# Shaping a minibinder for a bacterial calcineurin-like phosphoesterase

The target is a bacterial protein containing a calcineurin-like phosphoesterase domain. Its binding site combines histidine-rich loops with a short helical stretch that presents both polar and hydrophobic side chains, and it includes several positively charged residues.

Target sequence: MAIFFTADTHFGHGNIIRLCNRPFESVEEMNDGLIARWNETVSAGDIVYHLGDFSFRNAEGADQYRSRLNGEIHLLAGNHDGKTVKYHADIFASVSDILQLKLERRRMVLCHYPMREWHGAYRGWWHLFGHVHGRLDSEPLGCSMDVGVDSNDYRPISFDKIAALFESRDNPFKRRV

Starting minibinder, 67 residues: GEMSEEEKAELKELRKIYREFFEEYFGDQAEESLKEIRSVEDAEYLFEFLMDIPINREKVREFLRRR

All structures and outcomes described here are model predictions rather than experimental findings.

At the start, the binder's second helix places S33 against target N15 and R18, and E36 against the backbone of target G14 and N15. Its third helix lays Y45 and F49 among the target's histidines and hydrophobic residues, while binder E41 and D42 pair with target K83 and R57, respectively.

## E41D and N56Y

The variant carrying E41D and N56Y is predicted to bind much more tightly than the start and becomes the best design so far. The shorter aspartate keeps the salt bridge to target K83 and now also rests against that lysine. In the fourth helix, binder N56 only grazes target L19, whereas tyrosine packs against it and hydrogen-bonds to its backbone. Either swap, or both, may supply the gain.

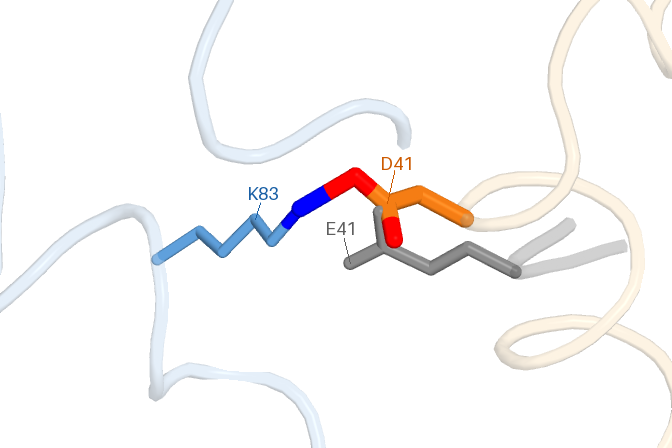
E41D beside target K83, with the old side chain in gray, the new one in orange and the target residue in blue. In every panel, a dashed line is a polar contact in that particular model; some don't hold up in repeat predictions, and the text doesn't count them.

## F26L and Y56F

The calculation strongly disfavors F26L with Y56F. In the first helix, leucine keeps the phenylalanine's contact with target R18 but loses target L19. Stripped of its hydroxyl, binder residue 56 cannot donate a hydrogen bond and has no lasting contact. Poorer coverage of L19 is a plausible cause, although binder Y25 now reaches it.

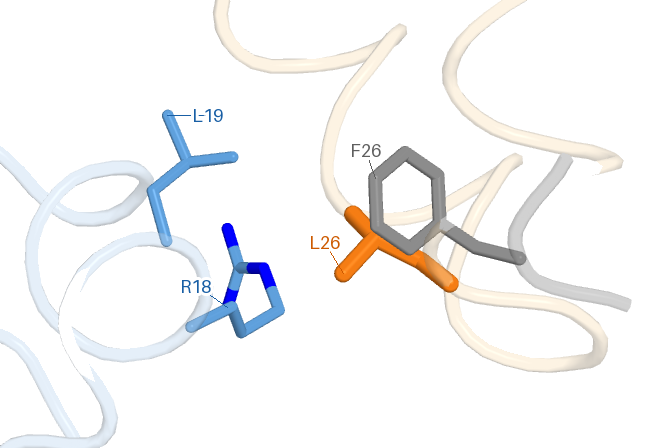
F26L with target R18 and L19.

## S33F and I53L

With S33F and I53L, the binder is predicted to bind more tightly, and both swaps are kept. Phenylalanine gives up the serine side chain's hydrogen bonds, retains the backbone bond to target N15, and spreads across target N15, R18 and L19. In the loop after the third helix, binder L53 settles against target H133, where isoleucine had only glancing contacts with target C20 and R135. Added packing appears to outweigh the lost polar bonds.

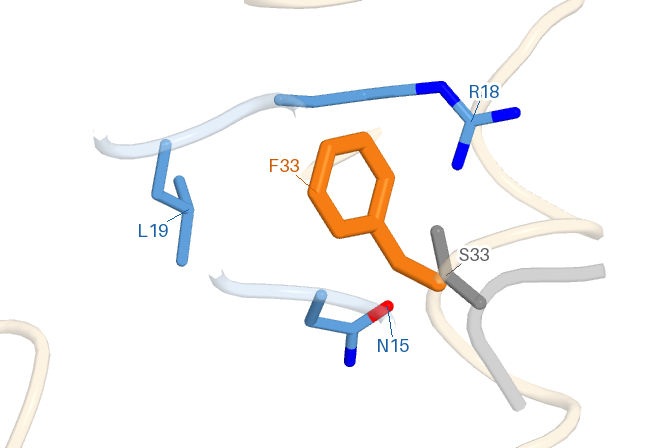
S33F with target N15, R18 and L19.

## F33Q

F33Q alone is predicted to bind more weakly than the best design so far. Glutamine preserves the contacts with target N15 but lets go of target R18 and L19. Binder F26 picks up both, evidently without making good the loss. This single swap suggests that the ring at 33 is useful in its own right, covering a leucine and an arginine that both offer surface for packing.

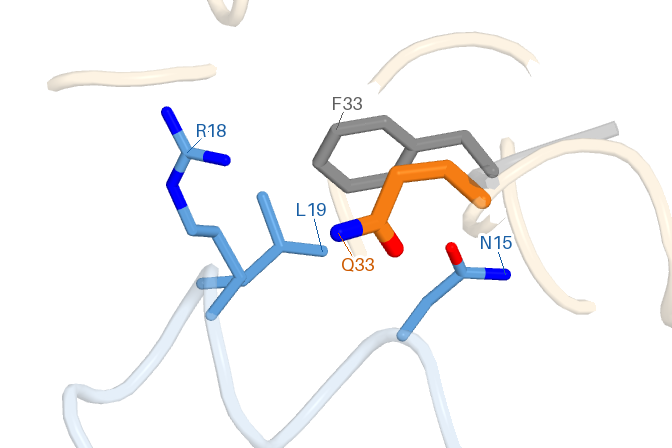
F33Q with target N15, R18 and L19.

## Q29M and E36Q

Together, Q29M and E36Q are disfavored by the calculation. Binder residue 29 only brushes target R18 in either form. Glutamine at 36 bonds to the backbone of target G12 and G14, but gives up the glutamate's hold on target N15, F56 and R57. The salt bridge to R57 also passes from binder D42 to binder E48. This rearrangement may account for the setback.

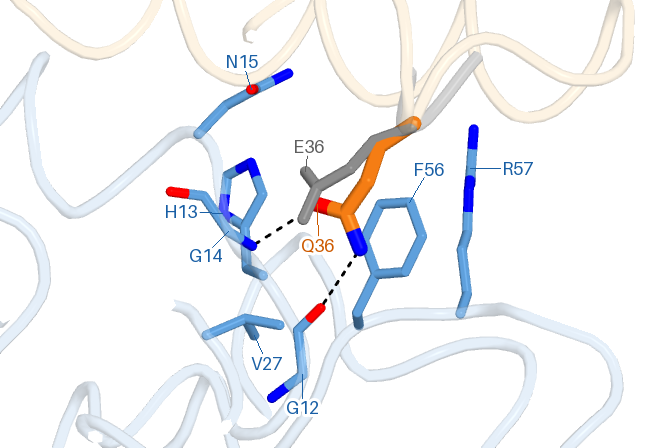
E36Q with target residues including G12, G14, N15, F56 and R57.

## E36D and P54L

A variant with E36D and P54L is predicted to bind much more weakly. Aspartate still reaches the backbone of target G14 and N15, but loses the hydrogen bond to the N15 side chain. Leucine contacts target R135 as proline does. Such modest changes hardly explain so large a drop; losing proline's rigidity at the start of the fourth helix may contribute.

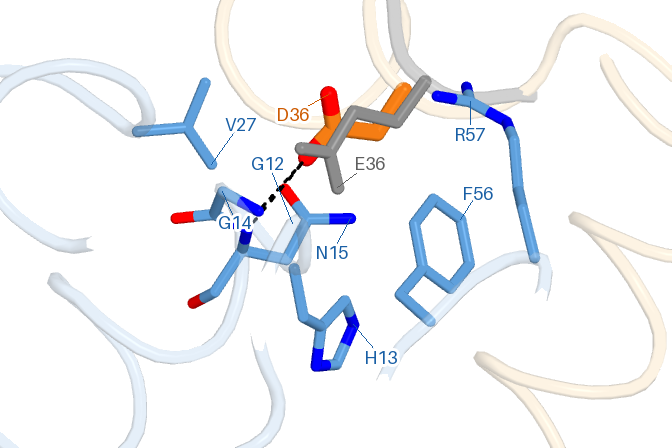
E36D with target residues including G14, N15, F56 and R57.

## Y45W and E48N

Y45W paired with E48N is strongly disfavored, and the calculation finds no reliable placement for the binder. In the best design so far, Y45 hydrogen-bonds to target H10 and nestles among target H13, F56 and H80, while binder E48 is peripheral. Tryptophan is bulkier and lacks the hydroxyl, so a poor fit is a reasonable guess.

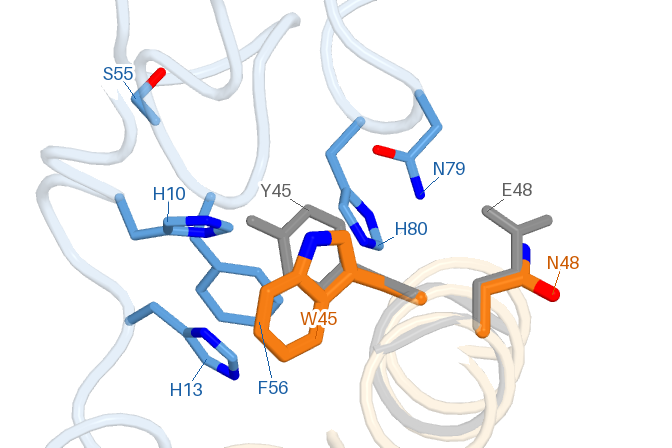
Y45W and E48N laid onto the earlier design's pose, with target H10, H13, S55, F56, N79 and H80.

## Y45R and L46F

Much weaker binding is predicted for Y45R with L46F, again without a trustworthy bound arrangement. Arginine replaces the tyrosine ring with a flexible cation near an already basic site. Phenylalanine adds bulk where binder L46 just skims target H13, N15 and L19. Either could upset the seating of the third helix.

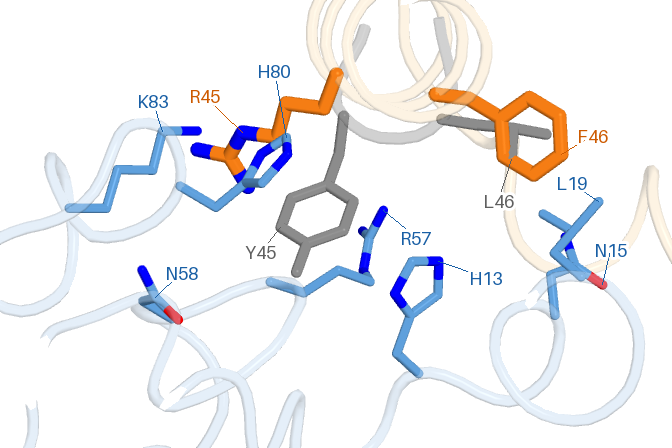
Y45R and L46F with target residues including H13, N15, L19, R57 and H80.

## R38H and E48Y

The swaps R38H and E48Y are heavily disfavored by the calculation. Histidine removes a positive charge close to target R57, which might seem helpful, but the arginine's packing there goes too. Neither new side chain holds a stable contact. Binder E36 also loses its backbone bond to R57, and binder Y45 its bond to target H10, so the damage may be indirect.

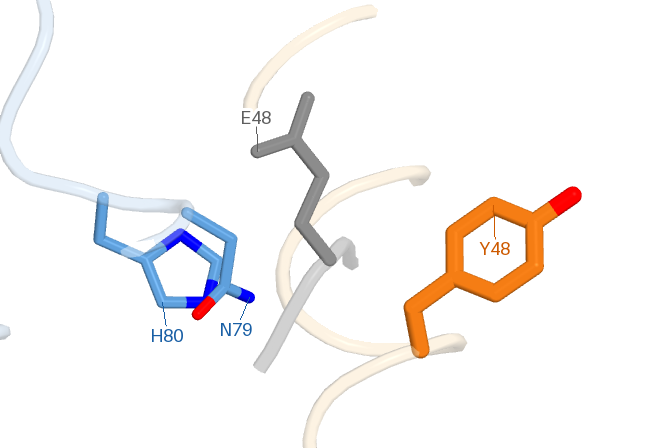
E48Y with target N79 and H80.

## F33N and D42F

Carrying F33N and D42F, the binder is predicted to bind far more weakly, and its position on the target becomes uncertain. Asparagine offers little of the surface that binder F33 lays over target R18 and L19. Phenylalanine at 42 cannot reproduce the aspartate's salt bridge to target R57. Both losses may matter.

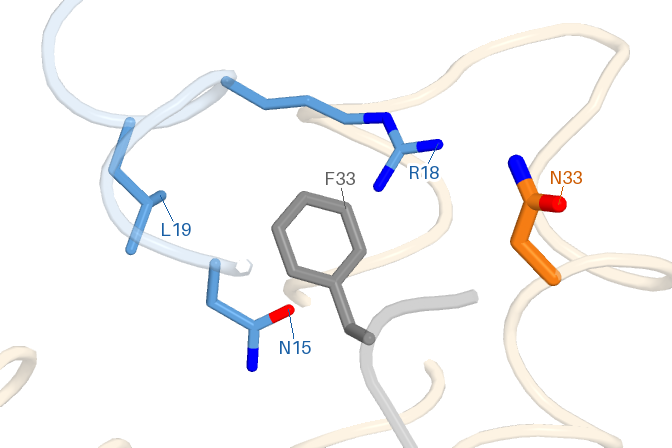
F33N laid onto the earlier design's pose, with target N15, R18 and L19.

## E32S and P54Y

The calculation strongly disfavors E32S with P54Y and yields no dependable model of the complex. Before the swaps, binder E32 lies against target R18 and binder P54 against target R135. Serine has less reach, and tyrosine trades a compact, constrained ring for a large aromatic group, but the cause remains unresolved.

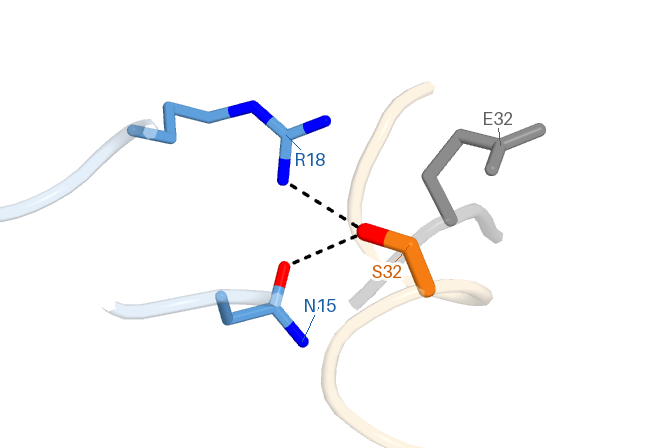
E32S with target N15 and R18.

## R61E

R61E leaves predicted binding about the same and is not carried forward. This fourth-helix position makes no persistent contact with the target as either arginine or glutamate, which probably explains why even a charge reversal is tolerated.

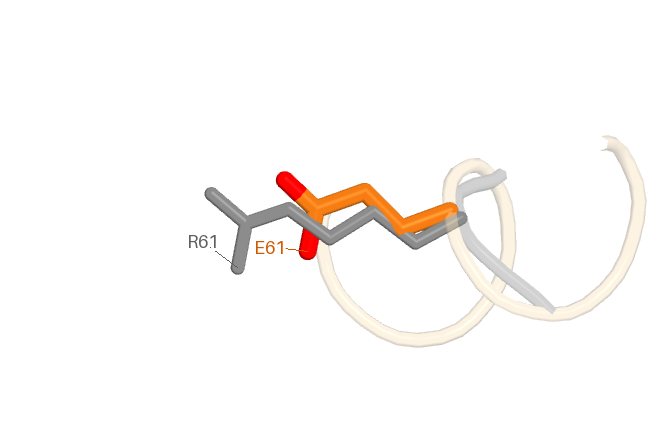
R61E, with no target residue near enough to be drawn.

## F26D and E32P

The F26D and E32P variant is predicted to bind more weakly. Aspartate replaces a ring at the fringe of target L19 and scarcely reaches target R18. Proline loses the glutamate's packing on R18 and, lacking an amide hydrogen, may strain the second helix. Farther away, binder L53 slips off target H133.

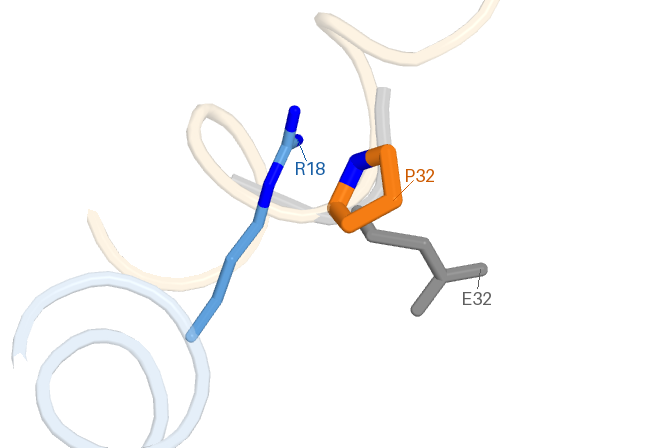
E32P with target R18.

## E36D and Y45D

Combining E36D with Y45D is strongly disfavored by the calculation. At binder position 45, aspartate retains only the contact with target F56, abandoning target H10, H13 and H80. Binder D36 now makes little contact with target G14 and N15. Because it kept its bonds to their backbone when paired with P54L, removing the tyrosine may be loosening this neighboring patch as well.

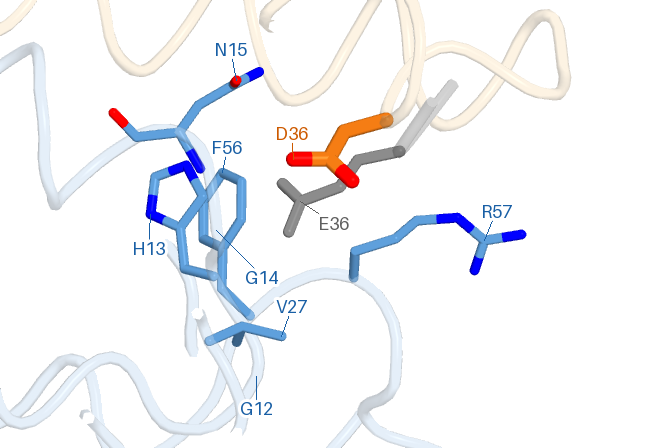
E36D near target residues including H13, G14, N15 and F56.

## F33L and D52K

With F33L and D52K, predicted binding is much weaker. Leucine still touches target N15 and R18 but misses L19. At the end of the third helix, lysine exchanges the aspartate's hydrogen bonds to target N79 and H80 for a bond to the backbone of target H131. It also removes a like-charge pairing with target D53, but any relief seems too small to offset the losses.

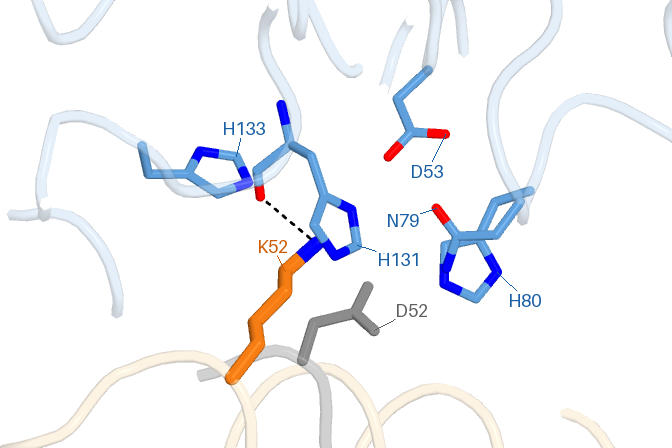
D52K with target D53, N79, H80, H131 and H133.

## I37E

The single swap I37E is strongly disfavored, leaving the calculation unsure where the binder sits. This loop isoleucine hardly meets target R57, so direct contacts do not explain the result. It may instead help hold the second and third helices together, a role for which a charged side chain is poorly suited.

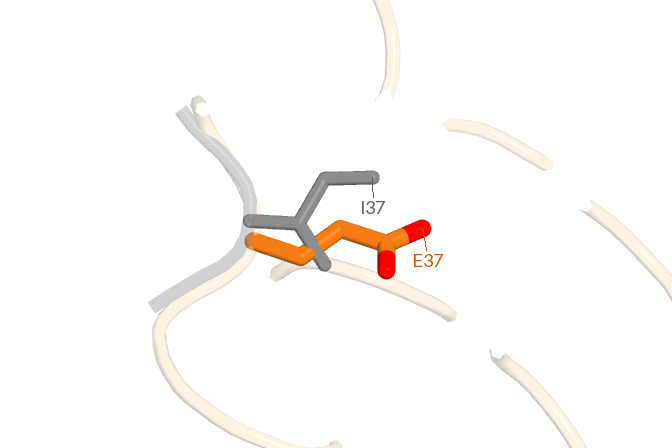
I37E, with no target residue close enough to show.

## L46N

L46N is predicted to bind more tightly and becomes the best design so far. Where leucine makes only marginal contact, asparagine hydrogen-bonds to target H13 and N15. Its amide is similar in size but can both donate and accept, which likely suits these polar neighbors. Binder E36 also gains packing against target N15, and binder Y45 against target S55.

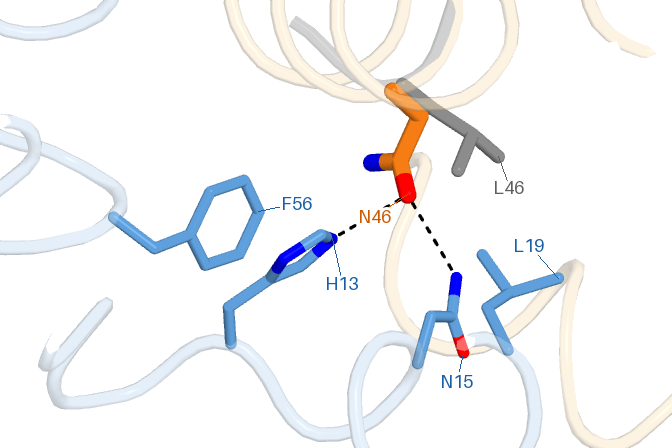
L46N with target H13, N15, L19 and F56.

## R15K and E36Q

R15K with E36Q is neither clearly favored nor disfavored by the calculation, and the swaps are not kept. Binder residue 15 stays clear of the interface. Glutamine at 36 loses the hydrogen bonds to target N15 and R57, but still bonds to the backbone of target G14 and packs against G14, N15 and F56. The charge thus appears dispensable here. The earlier decline with E36Q could reflect its partner Q29M or the absence of binder N46.

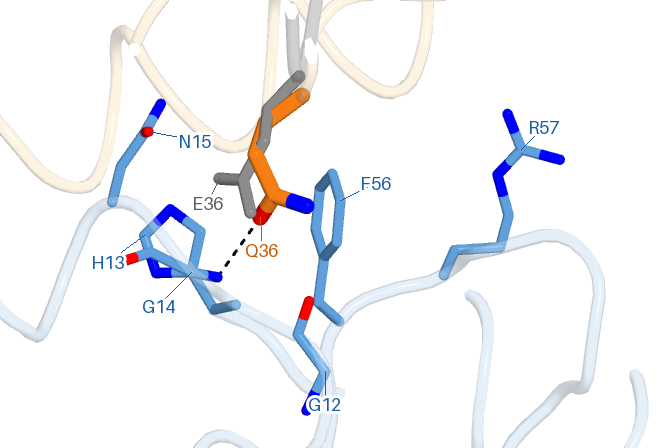
E36Q with target G12, H13, G14, N15, F56 and R57.

## The resulting design

The best design overall carries S33F, E41D, L46N, I53L and N56Y. It is predicted to bind much more tightly than the start, with a confidently modelled interface.

Final sequence: GEMSEEEKAELKELRKIYREFFEEYFGDQAEEFLKEIRSVDDAEYNFEFLMDLPIYREKVREFLRRR

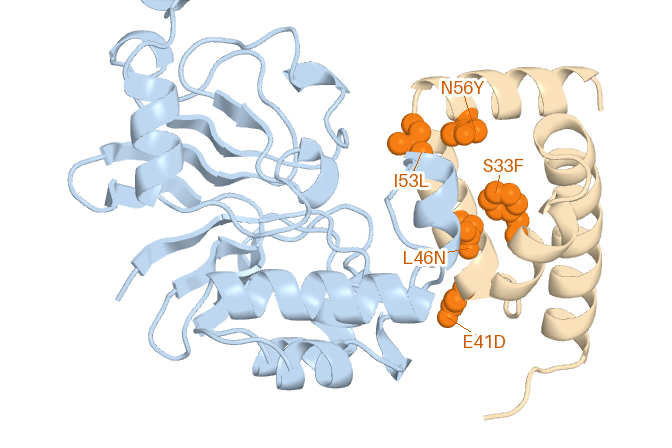
The whole final complex, with the target in pale blue, the binder in pale orange and the side chains that differ from the start as orange spheres.

## What this target wants from a binder

The predictions favor broad hydrophobic coverage of target L19, supplied by binder F26, F33, F49, L50, L53 and Y56. The evidence is most direct for the aromatic ring at 33. Binder Y45 and F49 sit against the target's histidines; every variant replacing Y45 fares much worse, though always with a second swap, and F49 is untested.

Polar positions are favored where they meet specific partners. The clearest is binder N46, bonding to target H13 and N15. Binder position 36 appears to suit a long hydrogen-bonding side chain at the backbone of target G14: glutamate, or glutamine in the design containing N46. Binder aspartates 41 and 42 pair with target K83 and R57, and binder D52 bonds to target N79 and H80.

The predictions argue against glutamate in place of binder I37 and, less directly, against shortening E36, replacing P54 or putting proline in the second helix. Nor do they reward the variants that remove like-charge pairings at binder R38 or D52, where other contacts are lost along with the apparent repulsion.